Client: The target is a PepSY domain-containing protein from Vibrio: MNKWFLGLALAAIASSAIADVDVTIPKQRVVCESKQSIATFIKRKGVANKVKLPAGCKALDVKRRAEVIKRYSKLGYLEVKLNTGNRVYVDKDAIRRG

The starting minibinder is: QSSYDPFGEPPPKELAFLRRILREARRRGLTSREALYRFVARRIRASGYDAELLAFFRRDLEAAARRAGPNWLRELYRDFFQ

Predicted starting complex, target first:
């Protein structure tokens, strides 16, 4: 029960993504299944007053809590894990901290 | 029922039903996580909806509780009512 077990505890703590990545996606914001579909959505948003959703995208019916998995900030989107476990892509400007 | 969409959202009818249950729970003044969960679970099971709807609610309840601390109930209701 000495310094060896301390290393295991640190490894377990280090695997937690909760501390720095908590976000909320408001109701009616768009999420997509793939990088390609979110990229298409972002492109359509930039050139159209009304945006037809690409295949594999949906406007959320319920506000969703999520954790950021990866930031593709130069491309304008994030990969997130929804509180249901689903991994999806979302416009970086569609989320709120916390 | 059939599996939910790729984003894990219940069909509109099931969400509407869950919202109605939650309005009733709020009107009754249920304030503990345990009492709220039992109330919702009882209603979902009585409706014939499957375990997926209850699991969706439970995960949202757990996420609200983890993130909002003492404000969890207010935040949970905001998830479904805006």
């Amino acid at each position: 029960m000495n310094k060896w077990f301390l290393g295991l505890a640190l490894a377990a703590i280090a695997s937690s993504a909760i501390a720095d990545v908590d976000v909320t996606i408001p109701k009616q914001r768009v999420v997509c299944e793939s990088k390609q579909s979110i990229a298409t959505f972002i492109k359509r948003k930039g050139v159209a007053n009304k945006v037809k959703l690409p295949a594999g995208c949906k406007a959320l019916d319920v506000k969703r809590r999520a954790e950021v998995i990866k930031r593709y900030s130069k491309l304008g989107y994030l990969e997130v894990k929804l509180n249901t476990g689903n991994r999806v892509y979302v416009d970086k400007d569609a989320i709120r901290r916390g | 029922q059939s599996s939910y969409d790729p984003f894990g959202e219940p069909p509109p009818k099931e969400l509407a039903f869950l919202r109605r249950i939650l309005r009733e729970a709020r009107r009754r003044g249920l304030t503990s996580r345990e009492a709220l969960y039992r109330f919702v679970a009882r209603r979902i099971r009585a409706s014939g909806y499957d375990a997926e709807l209850l699991a969706f609610f439970r995960r949202d309840l757990e996420a609200a509780a983890r993130r909002a601390g003492p404000n969890w109930l207010r935040e949970l209701y905001r998830d479904f009512f805006q």

Consultant: All structures here, and all judgments of whether an edit raises, lowers or preserves binding, are computed rather than measured.

Client: How does predicted affinity change with S3A/D5G?

Consultant: It rises, so this becomes the working design. In the binder's opening loop, position 5 trades a salt bridge with target Lys58 for a backbone hydrogen bond to target Asn86, perhaps helped by glycine's flexibility. Position 3 has no steady contact either way, but neither edit is tested alone.

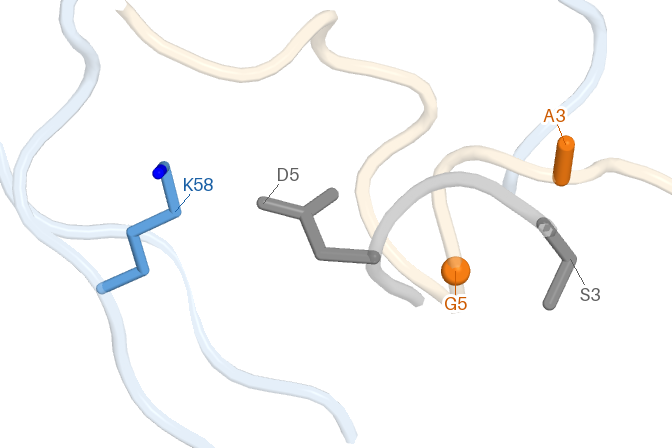
S3A/D5G near target Lys58, with old side chains gray, new ones orange and target residues blue. Each close-up shows one of several predicted models, with close polar atoms joined by dashes; the discussion ignores those that don't recur across predictions.

Client: Does the P6E/A63F variant gain or lose affinity?

Consultant: It is predicted to lose a great deal, with no reliable bound structure. Binder Pro6 rests against target Glu33, where another glutamate could be repelled. Binder Ala63, in helix 3, touches target Arg65, where phenylalanine may not fit. Either could be responsible.

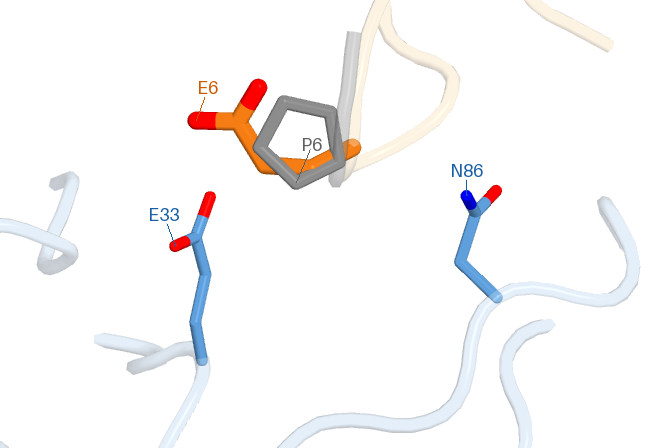
P6E with target Glu33 and Asn86.

Client: What would you expect R43E/A63G to do to binding?

Consultant: Probably strengthen it, and both edits join the working design. Binder position 43, in helix 2, has no steady target contact before or after, while Gly63 only grazes the target Arg65 that alanine leaned on. Extra room or a more negative binder might help, but the contacts don't settle it.

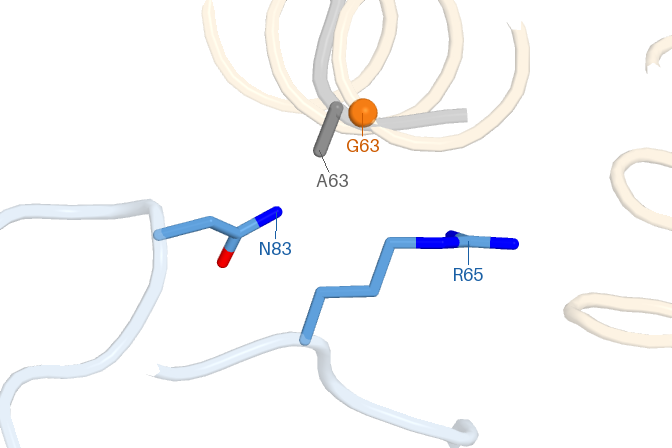
A63G with target Arg65 and Asn83.

Client: Could R59S cost the binder some grip?

Consultant: No, the predicted grip stays about the same, so the working design stands. In helix 3, arginine lies against target Thr84 and serine against neighboring Asn83. The long, charged side chain seems dispensable.

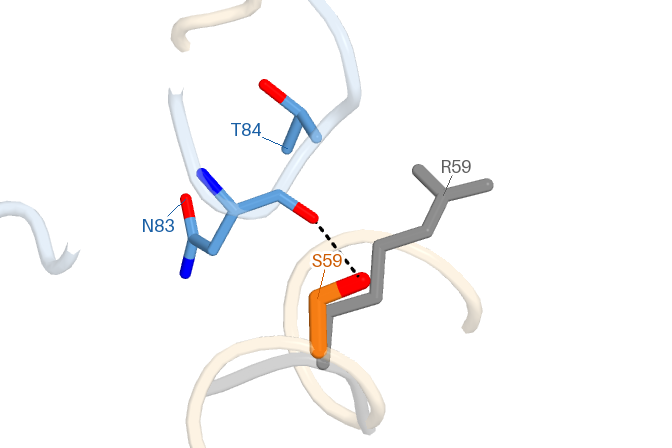
R59S with target Asn83 and Thr84.

Client: With F56I/D60E, does the binder become less sticky?

Consultant: Yes, far less in the prediction, and its placement is uncertain. In helix 3, binder Phe56 covers target Val62, Arg64 and Thr84, and binder Asp60 pairs with target Arg65. Losing the ring or lengthening the acid could each spoil the fit.

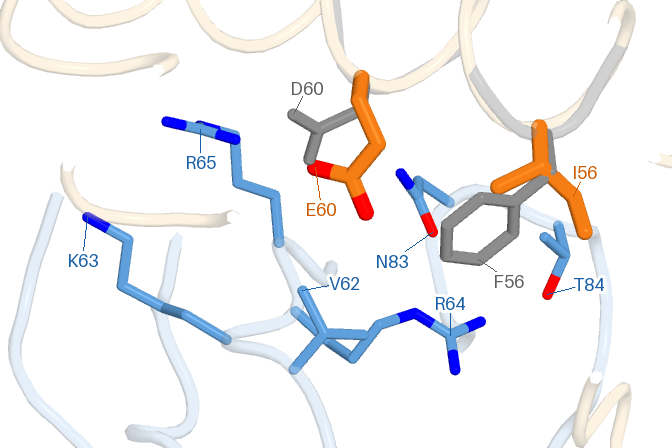
F56I/D60E laid onto the earlier design's pose, with target Val62 to Arg65, Asn83 and Thr84.

Client: Describe the effect of D60Y on predicted affinity.

Consultant: It rises, and Tyr60 enters the working design. The binder gives up this position's salt bridge with target Arg65, but tyrosine hydrogen-bonds to the backbone of target Lys63 and packs against Asn83. Binder Glu75 now pairs with Arg65. A ring with a polar tip apparently suits this spot better than a short acid.

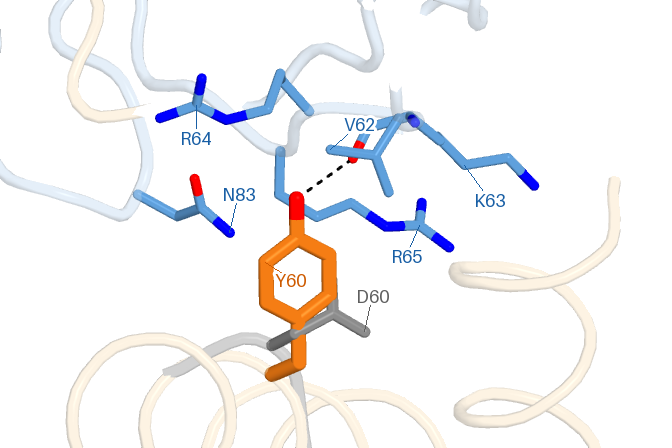
D60Y with target Val62 to Arg65 and Asn83.

Client: Is affinity gained or lost with P6Y/R78Q?

Consultant: Neither; predicted affinity is roughly conserved, and the edits are not kept. Binder Tyr6 retains proline's contacts with target Glu33 and Asn86, adding Val88 and a hydrogen bond to the Arg87 backbone. In helix 4, binder position 78 loses its backbone hydrogen bond to target Lys63. Gains and losses may cancel.

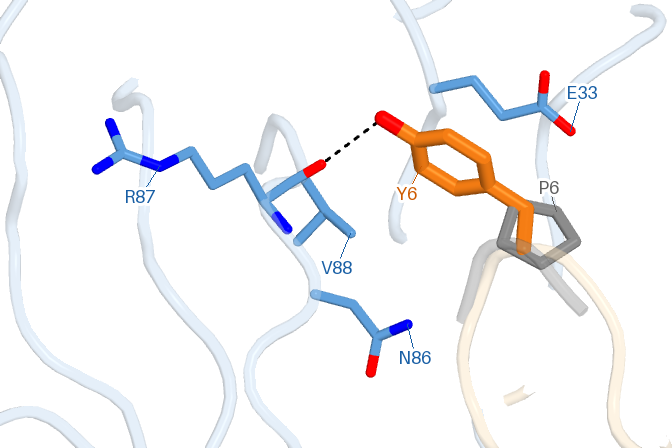
P6Y with target Glu33, Asn86, Arg87 and Val88.

Client: What should Y60Q/Q82D do to binding strength?

Consultant: Probably weaken it greatly. Binder Gln60 hydrogen-bonds to target Asn83 but lacks tyrosine's bond to the Lys63 backbone, and binder Glu9 loses contacts with target Leu60 and Asp61. The binder's last residue, 82, only skims the target either way, so I suspect the tyrosine's loss, without proof.

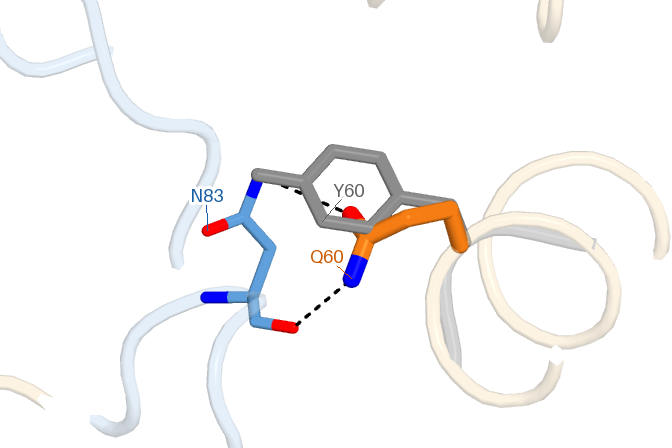
Y60Q beside target Asn83, with the old binder laid onto the new pose.

Client: Might S2D/F7W loosen the grip?

Consultant: Yes, the modelled grip loosens sharply. Binder Phe7 nestles against target Val31, Cys32, Glu33, Cys57, Lys58 and Val88. Tryptophan keeps most of these but swaps Val88 for Gly56, suggesting the larger ring sits differently. Binder Asp2 gains a hydrogen bond to target Asn86, though its charge could also contribute to the loss.

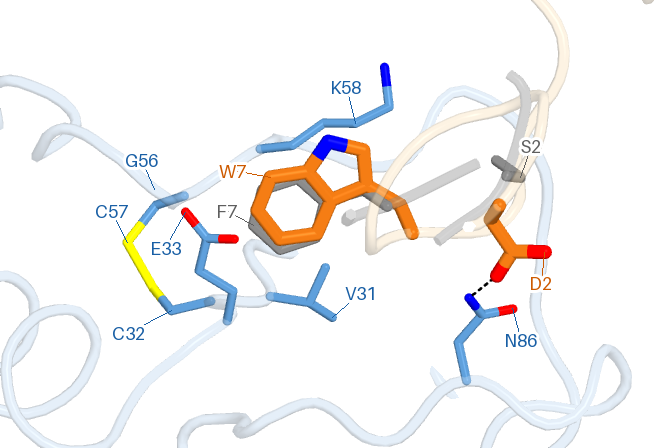
S2D/F7W with target Val31 to Glu33, Gly56 to Lys58 and Asn86.

Client: Is the E9L/F80Y variant less sticky?

Consultant: Yes, predicted to be much less so, with no trustworthy pose. Binder Glu9 forms salt bridges with target Lys58 and Arg64 and hydrogen bonds to the backbone of Asp61 and Val62; leucine's side chain can do neither. Tyrosine also adds a hydroxyl where binder Phe80, in helix 4, meets target Val62.

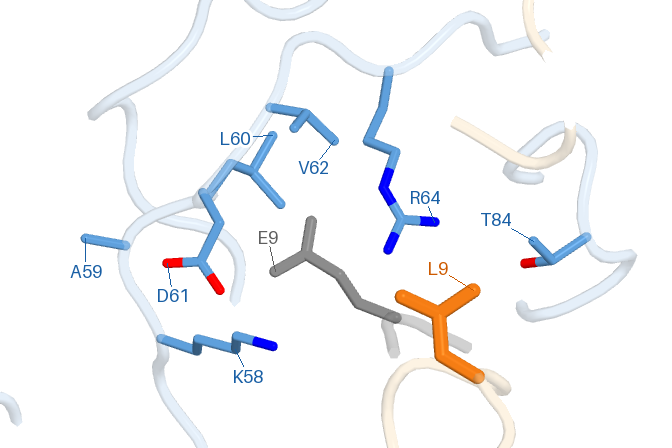
E9L with target Lys58 to Val62, Arg64 and Thr84.

Client: What happens to predicted affinity with F80H?

Consultant: It falls steeply. Binder His80 leaves target Val62 for Lys63 and Arg65, hydrogen-bonding to the latter, while binder Tyr60 loses its Lys63 and Asn83 contacts. A hydrophobic ring here likely both covers the valine and supports the surrounding interface.

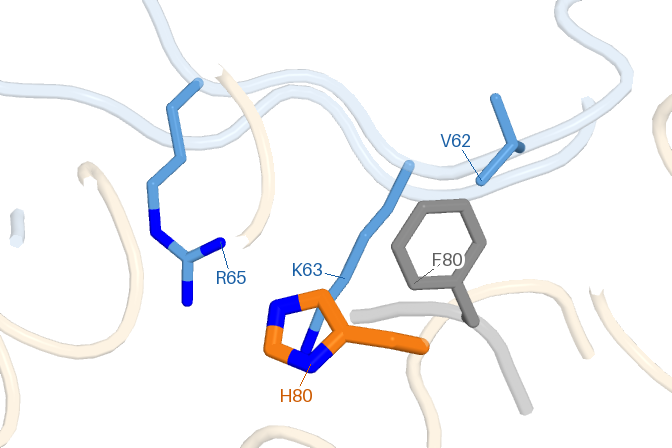
F80H with target Val62, Lys63 and Arg65.

Client: Does G8D gain or lose affinity?

Consultant: It loses heavily in the prediction. Binder Gly8 only brushes the target, whereas aspartate hydrogen-bonds to target Thr84 and, through its backbone, Arg64. But neighboring binder Glu9 loses its Arg64 salt bridge and its packing against Val62. The loop may need glycine's small size or backbone freedom.

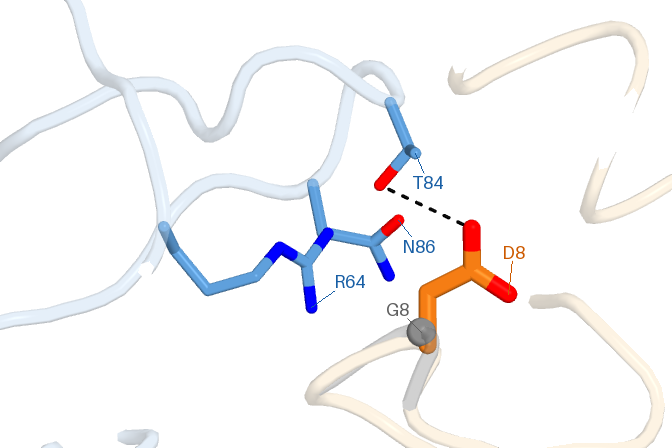
G8D with target Arg64, Thr84 and Asn86.

Client: What do you expect from P6W/L15I?

Consultant: Probably far weaker binding, and no dependable pose emerges. Tryptophan may be too large beside target Glu33, although tyrosine is tolerated at binder position 6. Alternatively, isoleucine's branching may disturb helix 1, where binder Leu15 packs against target Asp61 and Val62.

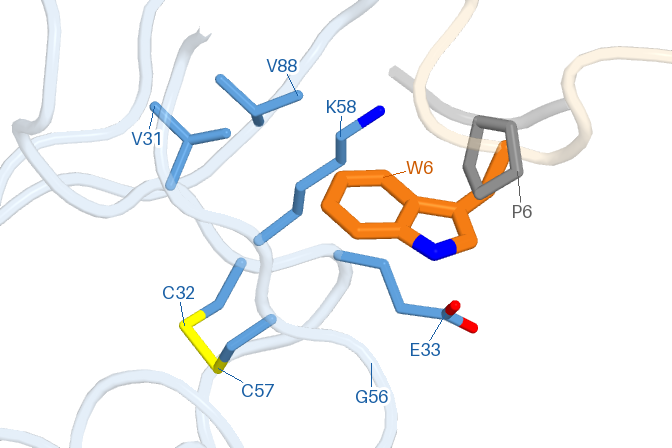
P6W with target Val31 to Glu33, Gly56 to Lys58 and Val88.

Client: Could F7L/R78Y cost some grip?

Consultant: Yes, much of the predicted grip goes, leaving the binding geometry in doubt. Leucine may underfill binder Phe7's site around target Val31 and Val88. Tyrosine could also disturb binder Arg78's backbone bond to target Lys63, though the glutamine variant loses that bond without evident harm.

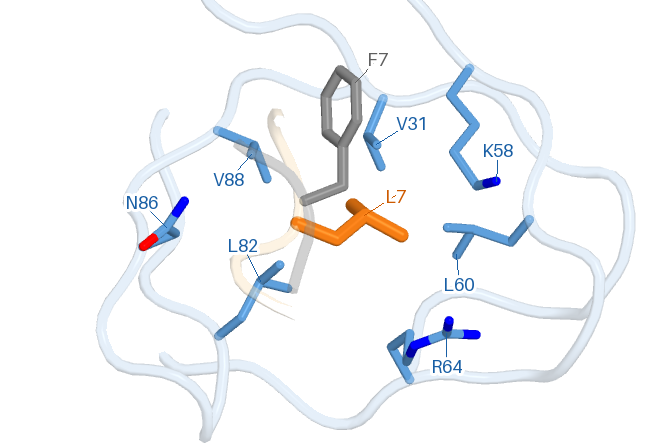
F7L with target Val31, Lys58, Leu60, Arg64, Leu82, Asn86 and Val88.

Client: Does E9D/R59V make the binder less sticky?

Consultant: No, it is predicted to be about equally sticky, and the working design is unchanged. Binder Asp9 keeps the salt bridge to target Lys58 but loses the Arg64 bridge and the backbone hydrogen bonds. Binder Val59 touches target Asn83, and binder Tyr60 gains hydrogen bonds to Arg64 and Asn83, possibly compensating.

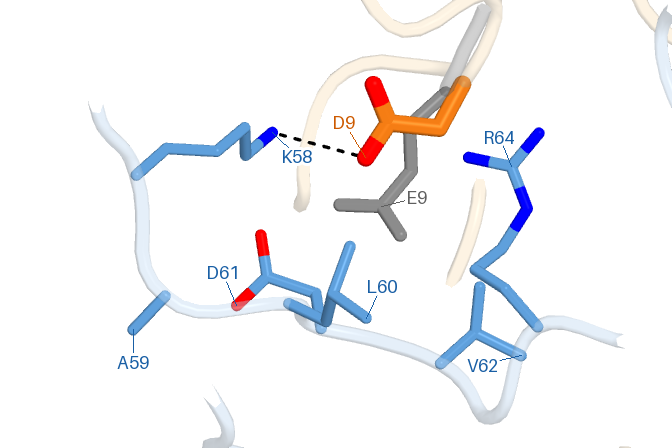
E9D with target Lys58 to Val62 and Arg64.

Client: Describe how predicted affinity responds to R19Y.

Consultant: It holds about steady, so Arg19 stays. This helix 1 arginine hydrogen-bonds to the backbone of target Asp61 but sits near the like-charged target Lys27. Tyrosine, hardly reaching the target, removes both bond and repulsion, perhaps an even trade.

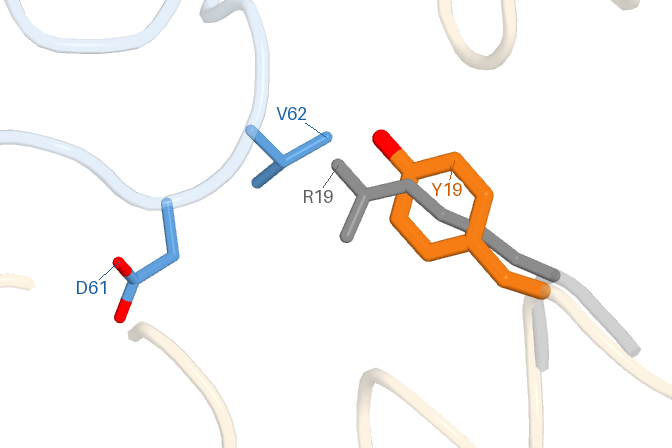
R19Y near target Asp61 and Val62, with the old binder laid onto the new pose.

Client: Does E9M/Y60L gain or lose affinity?

Consultant: A large loss is predicted, with no convincing complex. Methionine removes binder Glu9's charge beside target Lys58 and Arg64, and leucine cannot replace binder Tyr60's hydrogen bond to the target Lys63 backbone. Either could matter.

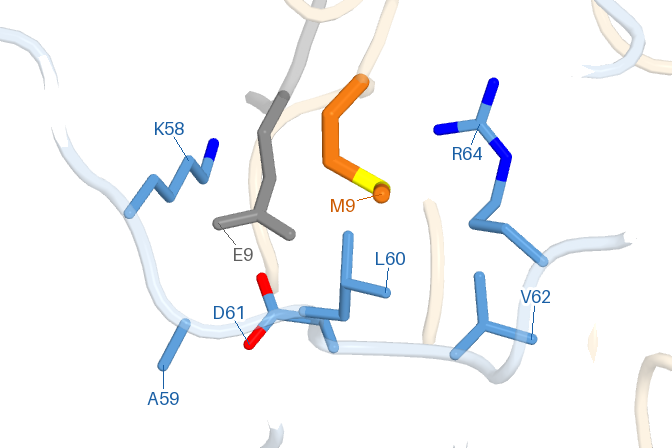
E9M with target Lys58 to Val62 and Arg64.

Client: What would E14D/D50S do to binding?

Consultant: Probably weaken it severely. Neither binder position, 14 in helix 1 or 50 in a loop, contacts the target steadily before or after. Elsewhere, binder Glu9 loses its bridge to target Arg64 and binder Leu15 its contact with target Val62. The effect may be indirect; the contacts leave it unexplained.

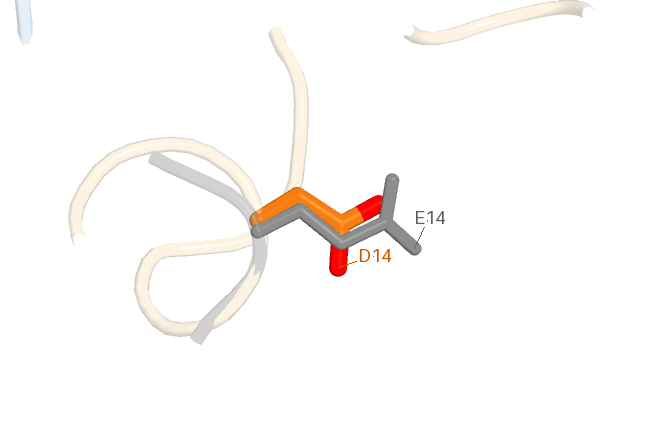
E14D, with the old binder laid onto the new pose and no target residue close enough to draw.

Client: Which design comes out best?

Consultant: The one carrying S3A/D5G/R43E/D60Y/A63G, predicted to bind far better than the start, with a confidently modelled interface: QSAYGPFGEPPPKELAFLRRILREARRRGLTSREALYRFVAREIRASGYDAELLAFFRRYLEGAARRAGPNWLRELYRDFFQ

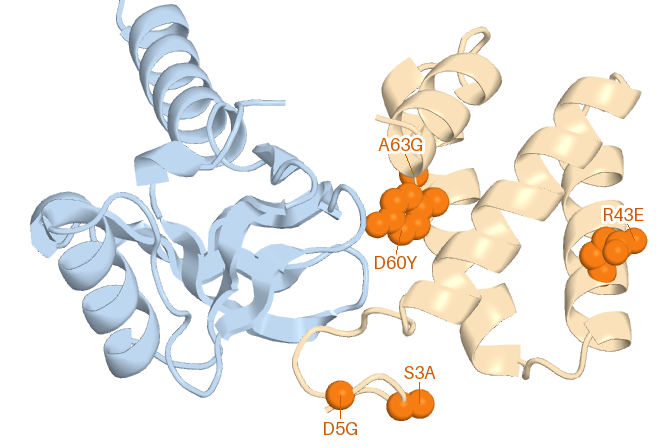
The final complex, target pale blue and binder pale orange, with side chains that differ from the start as orange spheres.

Client: So what does this target want from a binder?

Consultant: The predictions favor a loop with phenylalanine at binder position 7, against the target's Val31 and Val88 strands, then glycine at 8 and an acid at 9 facing target Lys58. They also favor Phe80 on target Val62 and Tyr60 reaching the target Lys63 backbone. Binder Leu15 and Phe56 add packing, and Glu75 and Asp79 pair with target Arg65, though none is tested alone. Glycines at 5 and 63 appear in improved variants, while 19 and 59 tolerate change.

The predictions argue against aspartate at 8 and histidine at 80, whose new hydrogen bonds come with losses nearby. Less certainly, since the evidence comes from paired edits, they discourage resizing Phe7, making position 9 hydrophobic, replacing Tyr60, adding bulk at 63, and assuming that residues away from the interface can change freely.